# Nanobody design review: DNA-directed RNA polymerase subunit K

The target was DNA-directed RNA polymerase subunit K from Candidatus Bathyarchaeota archaeon.

Target sequence: MALKKRISDNHVVIGPPHLTRYEYETLVAIRAIQIAYGAPAFLSKDELKMIDSSNPIQIAKMEISKKKVPLTICRYLPTGEYQLIPLAWLEVLDE

Starting nanobody, numbered sequentially along the chain: QVQLVESGGGSVQAGGSLRLSCAASGNNFKIYNMGWFRQGPGKEREGVASILRIVGLRYYTDSVKGRFTISQDNAKNTIYLQMNSLKPEDTAMYFCAGFFESRYSPRSWTNDGYWGRGTQVTVSS

Predicted starting complex, target first:
């Protein structure tokens, strides 16, 4: 992917202020794979007791819903402009 | 700034039922996940049941599956734990916990959990 121009702003410029369904599911899948391969979870002992902690998908979903994972979304305009958006800037909507 | 208030605890004979309630209150907060924990004498706190609203999940620990049911009333920020077929080993202090987001900025986030003060459940044989 050829990225032409980065938008360097302090707020979401490209797209909605929430994590889209595609973005959410992609982040969950990526994070669950990392956890399944041995990455440590970004959840406390008590948080892990609120889920099936043997299930990497549940861990990933909890991390993303609480924004405890340092993930960044890249969004593009048709002009080739793009924005790198930290997960912390985006609302996670109810499923 | 968030308060969690449990109610519905008490003493009951084995085989009986109790229903716990936990109401969340406070200004300008959004509740994502709520659940019940319990701690028996000399034991570590354990998770019992939870509703993970954002992820569309209800979770139960193995020892309560089929006997306990968690439910919610989103209009009142209240969760309930229906406890049926109670056993002496269910005797514990039951705590409500919730995880919330800060109200000051759309980019602000907090991962702080809030805990109620607990309600005692005692099951006699």
């Amino acid at each position: 992917m050829a990225l032409k121009k980065r938008i360097s702003d302090n707020h979401v410029v490209i797209g909605p202020p929430h994590l889209t369904r595609y973005e959410y599911e992609t982040l969950v899948a990526i994070r669950a794979i990392q956890i399944a391969y041995g990455a440590p979870a970004f959840l406390s002992k008590d948080e892990l007791k609120m889920i099936d902690s043997s299930n990497p998908i549940q861990i990933a979903k909890m991390e993303i819903s609480k924004k405890k994972v340092p993930l960044t979304i890249c969004r593009y305009l048709p002009t080739g402009e793009y924005q790198l958006i930290p997960l912390a800037w985006l609302e996670v909507l109810d499923e | 700034q968030v308060q969690l208030v449990e109610s519905g605890g008490g003493s009951v004979q084995a085989g009986g039922s109790l229903r716990l309630s936990c109401a969340a209150s406070g200004n300008n907060f959004k509740i994502y996940n709520m659940g019940w924990f319990r701690q028996g004498p000399g034991k570590e706190r354990e998770g019992v049941a939870s509703i993970l609203r954002i992820v569309g999940l209800r979770y139960y620990t193995d020892s309560v599956k089929g006997r306990f049911t968690i439910s919610q009333d989103n209009a009142k920020n209240t969760i309930y734990l229906q406890m049926n077929s109670l056993k002496p080993e269910d005797t514990a202090m039951y705590f409500c916990a919730g995880f919330f987001e800060s109200r000051y900025s759309p980019r602000s986030w907090t991962n702080d959990g809030y805990w109620g003060r607990g309600t005692q459940v005692t099951v006699s044989s």

All structures and binding effects here are model predictions, and experiments might show something different.

## Round 1: E101I

For E101I, predicted binding to the target was lower. Glu101, in the binder's CDR3, had formed a salt bridge with target Lys67. Isoleucine cannot pair with a charge, which may have contributed, but the variant had no reliable pose to inspect. The starting design remained the running best.

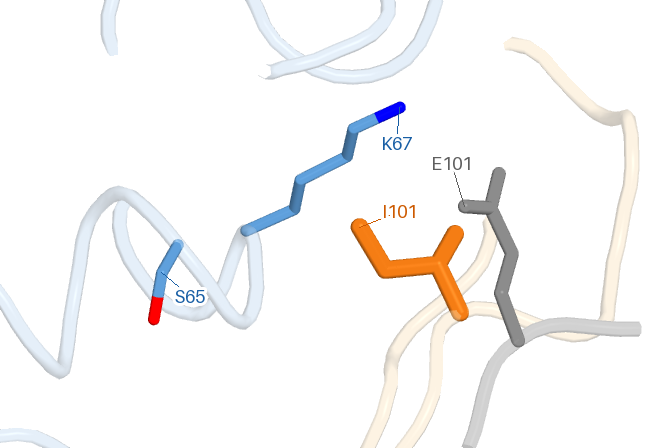
E101I near target Ser65 and Lys67, with the old side chain gray, the new one orange and target residues blue. Only one of the repeated predictions is pictured each time, with dashes for its possible hydrogen bonds; only those that persist from model to model count as bonds in the text.

## Round 2: I54N

Once I54N was introduced, the binder was predicted to bind more tightly. In CDR2, Ile54 had rested against target Ser65, Val92 and Asp94. Asparagine stayed against Ser65 and Val92 and added hydrogen bonds to their backbones, while its own backbone bond moved from target Glu95 to Asp94.

An amide probably suited these exposed backbone groups better than a hydrocarbon did. Although binder Arg53 lost its salt bridge to target Asp94, the mutation was carried forward.

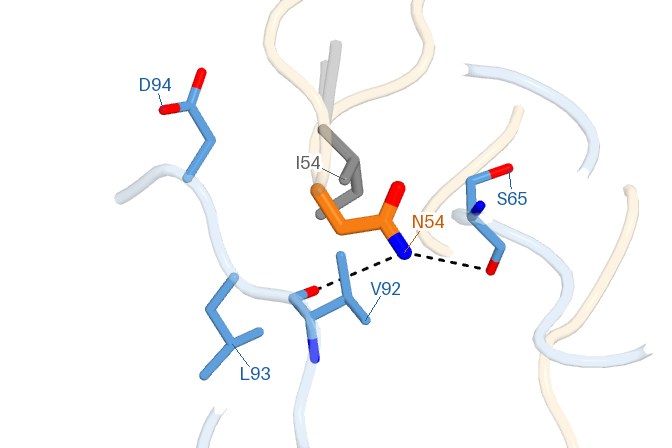
I54N with target Ser65, Val92, Leu93 and Asp94.

## Round 3: N111D

The computed consequence of N111D for complex formation was a gain. Neither residue at this CDR3 position made lasting contact with the target, and the only new feature was binder Glu101 lying near the similarly charged target Glu91. The contacts did not explain the improvement. N111D joined the running best.

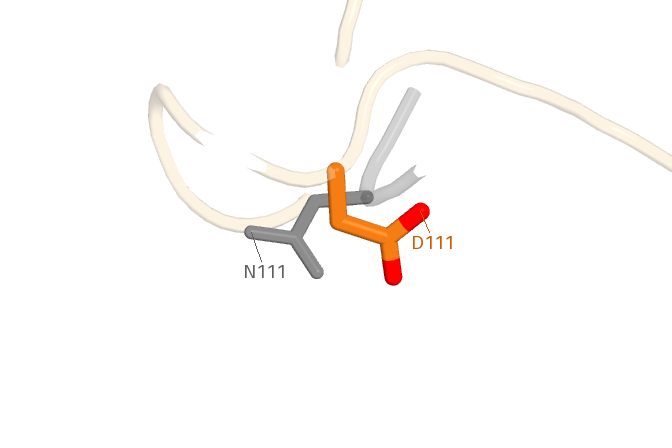
N111D, with no target residue near enough to draw.

## Round 4: E101I

When E101I was modeled on this updated background, the complex was strongly destabilized. Binder Glu101 had lain against target Lys67 in a salt bridge, while also sitting near target Glu91. Any relief of that repulsion apparently failed to make up for replacing the glutamate. Again no dependable pose emerged, and the mutation was dropped.

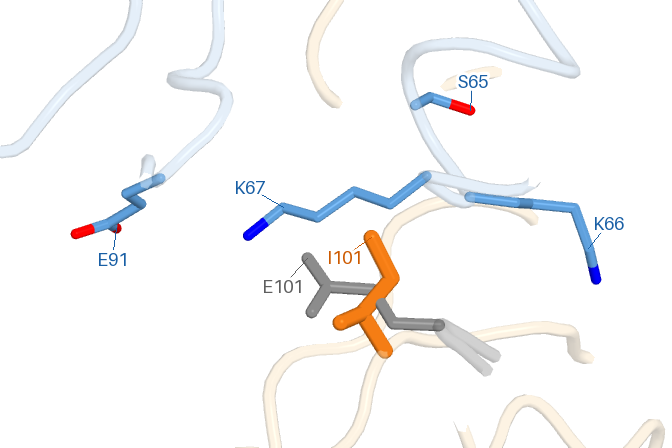
E101I with target Ser65, Lys66, Lys67 and Glu91.

## Round 5: F100E

This round examined F100E, which greatly diminished predicted binding. Phe100 in CDR3 had only grazed target Lys66. Glutamate might have paired with that lysine, yet the variant could not be placed with confidence. The ring, which was retained, may have mattered more for shaping the loop than for touching the target.

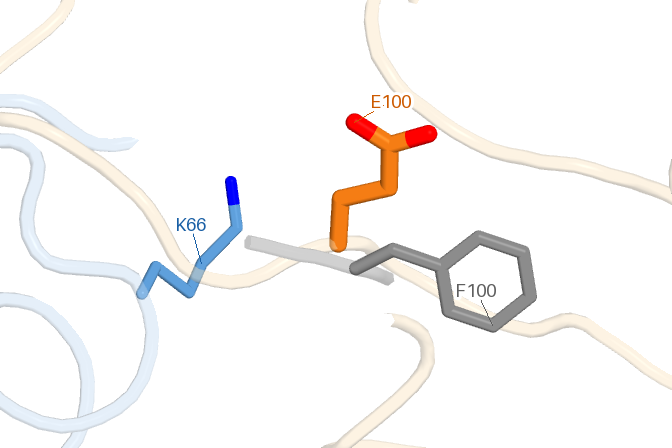
F100E laid onto the earlier design's pose, beside target Lys66.

## Round 6: Y32N, G56K and E101D

Together, Y32N, G56K and E101D worsened predicted binding sharply. Tyr32 in CDR1 had leaned on target Asp94, Gly56 in CDR2 had brushed target Glu95, and Glu101 in CDR3 had paired with target Lys67.

The mutations removed a ring, replaced a flexible glycine and shortened an acidic side chain. With no trustworthy pose and three simultaneous changes, the loss could not be assigned to any one. None was kept.

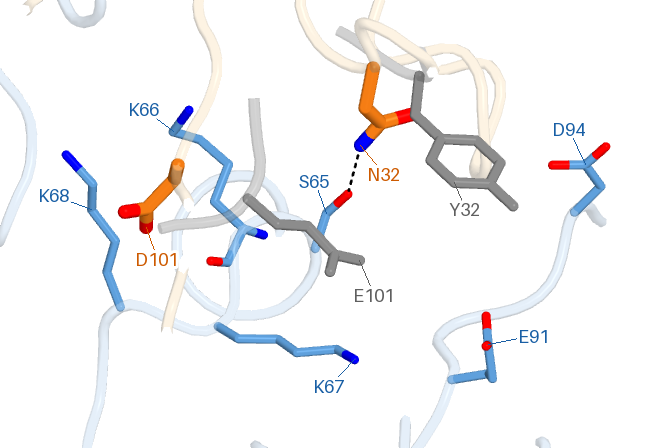
E101D and Y32N with target Ser65, Lys66, Lys67, Lys68, Glu91 and Asp94.

## Round 7: V55L

For V55L, computed binding was much lower. Val55 in CDR2 had nestled against target Tyr24, Lys61 and Ser65. Leucine is also hydrophobic but reaches farther and lacks valine's branch next to the backbone, so shape may have been the problem. No reliable pose was available to check this, and valine stayed.

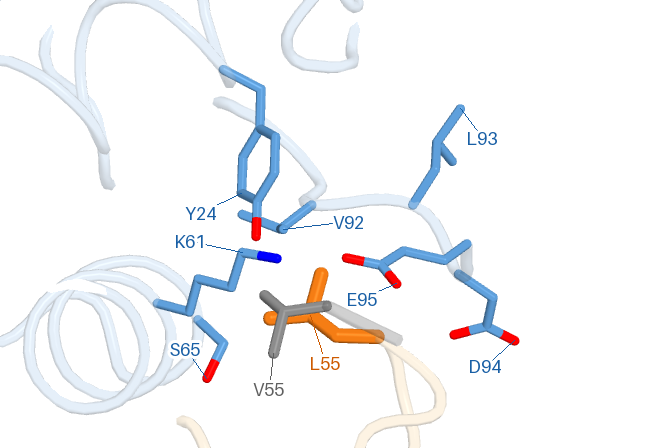
V55L among target Tyr24, Lys61, Ser65 and Val92 through Glu95.

## Round 8: S102A

With S102A in place, the binder was expected to bind far more loosely. The backbone hydrogen bond from this CDR3 position to target Lys66 survived. Elsewhere, binder Trp109 gained contact with target Lys68, and binder Val55 left target Lys61. These small shifts did not explain so large a loss, though the hydroxyl may have supported the loop's conformation. Serine was retained.

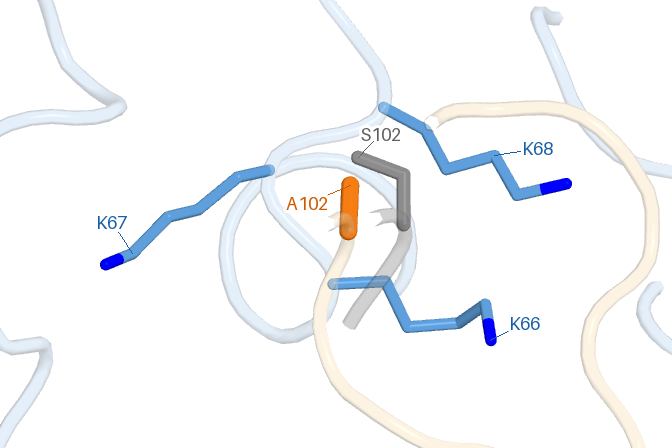
S102A with target Lys66, Lys67 and Lys68.

## Round 9: N33A, R53K and R103D

The combination of N33A, R53K and R103D brought a predicted gain in complex formation. In CDR1, Asn33 had hydrogen-bonded to target Ser65, whereas alanine only skimmed target Met62. In CDR2, Arg53 had regained its salt bridge to target Asp94, but lysine found no stable partner. In CDR3, Arg103 had paired with target Glu91 while lying near the positive target Lys67, and aspartate did neither.

Meanwhile, binder Tyr32 gained a hydrogen bond to target Glu47 and contacts with target Met62 and Ser65. That seating may have outweighed the losses, which included binder Asn54's hold on target Ser65. No single mutation could be credited, and all three were carried forward.

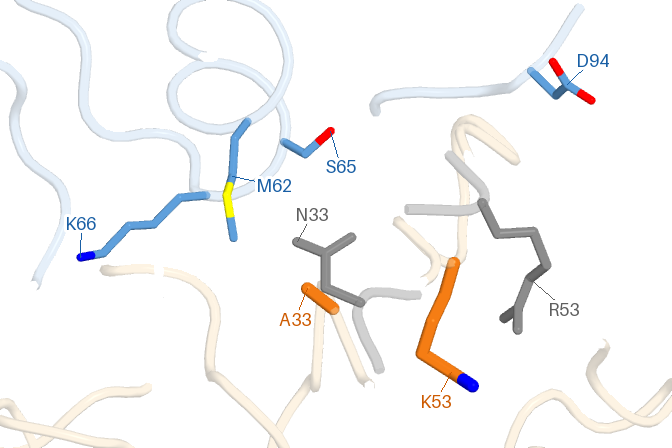
N33A and R53K with target Met62, Ser65, Lys66 and Asp94.

## Round 10: D112S

When D112S was modeled, the complex was markedly destabilized. Neither side chain at this CDR3 position engaged the target steadily, and contacts were even added elsewhere, including a salt bridge from binder Lys30 to target Glu91. The interface offered no explanation for the loss, and Asp112 stayed in the binder.

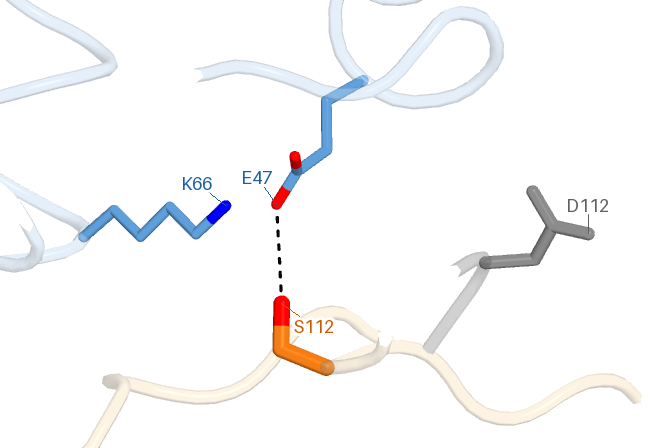
D112S with target Glu47 and Lys66, the old binder laid onto the new pose.

## Round 11: Y59W

Next came Y59W, which left predicted binding about the same. Tyr59 in CDR2 had covered target Met50, Ile51 and Asp52, while tryptophan covered target Lys49, Met50 and Ile51. Either aromatic ring seemed able to serve this patch, with no evident benefit from extra bulk. The running best kept tyrosine.

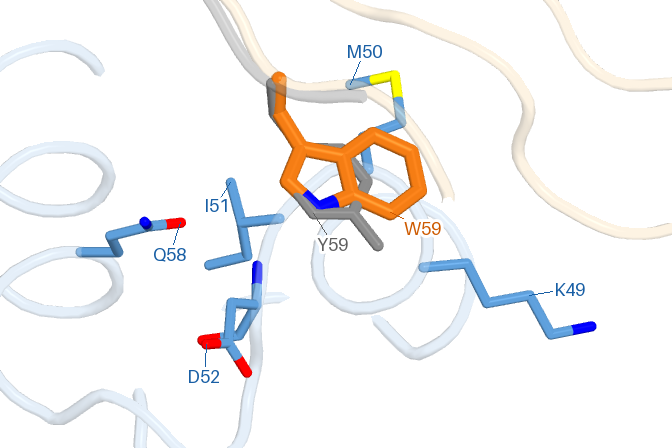
Y59W with target Lys49, Met50, Ile51, Asp52 and Gln58.

## Round 12: L57R

L57R worsened computed binding severely. Leu57 in CDR2 had lain against target Lys61. Arginine instead formed a salt bridge with target Asp9, in a different binding pose. A positive charge beside that lysine may have disfavored the original arrangement, and the new ion pair apparently did not compensate. Leucine was kept.

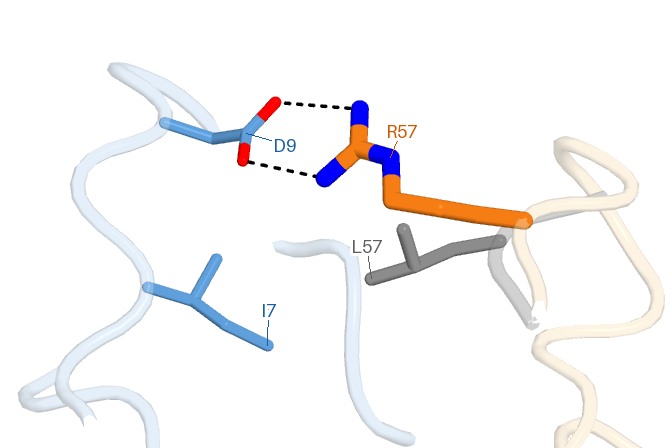
L57R with target Ile7 and Asp9, the old binder laid onto the new pose.

## Round 13: D111N

For D111N, which reversed the earlier CDR3 mutation, predicted binding was roughly steady. The position still had no persistent target contact, although binder Lys30 gained a salt bridge to target Glu91. Aspartate's earlier advantage may therefore have depended on the surrounding sequence. The running best retained Asp111.

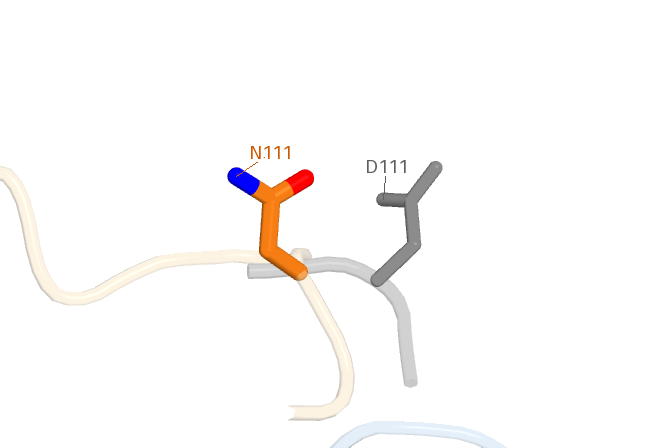
D111N, with no target residue close enough to show.

## Round 14: Y32Q

Once Y32Q was made, the binder was predicted to hold the target far more loosely. Tyr32 in CDR1 had hydrogen-bonded to target Glu47 while fitting against target Met62, Ser65 and Lys66. Glutamine can form hydrogen bonds but probably could not replace the ring's broad surface. The variant found no convincing pose and was discarded.

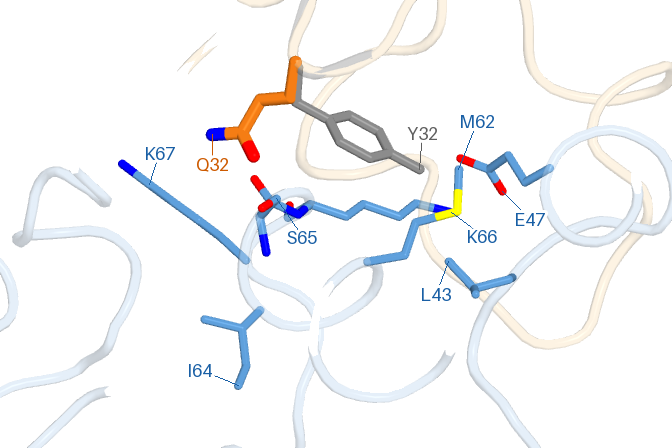
Y32Q laid onto the earlier design's pose, with target residues including Glu47, Met62, Ser65 and Lys66.

## Round 15: L52I

The modeled consequence of L52I was a large gain in complex formation. Both isomers at this CDR2 position touched target Met62, but the surrounding contacts changed. Binder Ala33 reached target Met50, binder Lys53 made a backbone hydrogen bond to target Ser65, and binder Asn54 bonded to the backbone of target Val92.

Binder Asn54 also lost its backbone bond with target Asp94, and binder Glu101 lost its salt bridge to target Lys67, suggesting that this ion pair alone did not explain the E101I results. Branching nearer the backbone may have seated the neighboring residues better. L52I was carried forward.

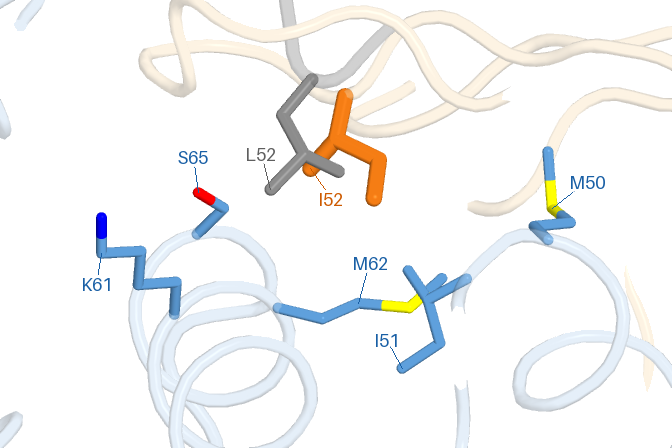
L52I with target Met50, Ile51, Lys61, Met62 and Ser65.

## Round 16: S105L

This round examined S105L, and predicted binding was greatly diminished. Neither residue at this CDR3 position held a target contact, but the pose shifted. Binder Ala33 left target Met50, binder Asn54 left target Leu93, and binder Gly56 lost its backbone hydrogen bond to target Glu95. The bulkier, hydrophobic side chain probably acted indirectly through the loop, and it was not kept.

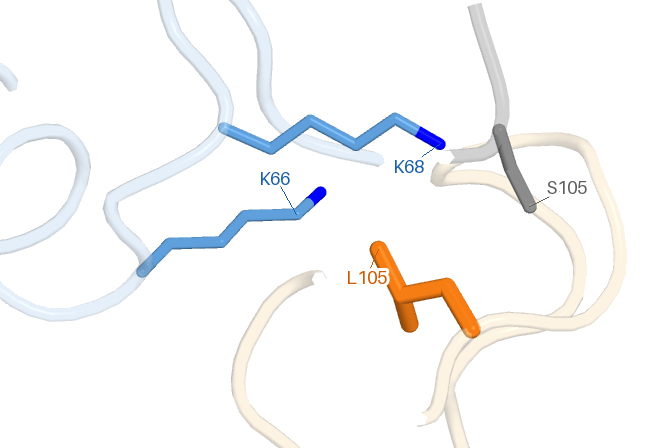
S105L with target Lys66 and Lys68, the old binder laid onto the new pose.

## Final design: N33A, L52I, R53K, I54N, R103D and N111D

The overall best was the design from round 15. It was predicted to bind far better than the start, with a confidently modeled interface.

Final sequence: QVQLVESGGGSVQAGGSLRLSCAASGNNFKIYAMGWFRQGPGKEREGVASIIKNVGLRYYTDSVKGRFTISQDNAKNTIYLQMNSLKPEDTAMYFCAGFFESDYSPRSWTDDGYWGRGTQVTVSS

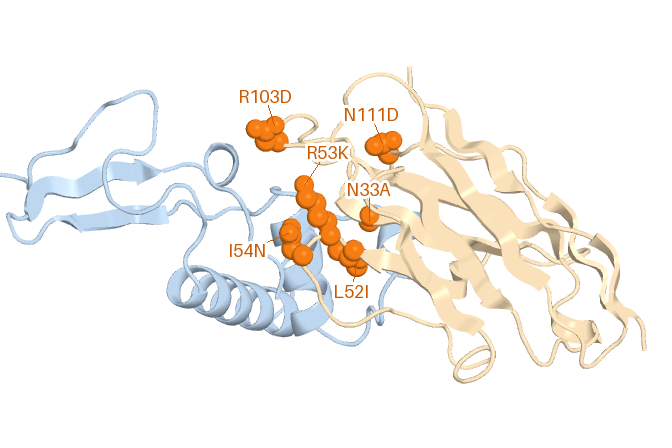
The whole final complex, with the target pale blue, the binder pale orange and side chains that differ from the start as orange spheres.

## What the predictions favored

The predictions favored aromatic and hydrophobic cover over target Asp46 through Asp52, centered on Met50. Binder Phe37, Tyr59, Phe99 and Trp115 supplied it, with tryptophan also tolerated at position 59. Binder Arg45 added a salt bridge to target Asp46, and binder Ser50 bonded to the backbone of target Met50. Of these positions, only 59 was varied.

Around target Met62, the preferred binder residues were tyrosine at 32 and isoleucine at 52. Along the target's tail, Val92 through Glu95, a hydrogen-bonding asparagine at binder position 54 was favored over isoleucine, supported by the backbone of binder Gly56.

The predictions disfavored leucine at binder position 55, arginine at 57 and loss of the ring at 32. They also favored keeping Phe100, Glu101, Ser102, Ser105 and Asp112 in CDR3, where even side chains with little direct target contact proved costly to replace.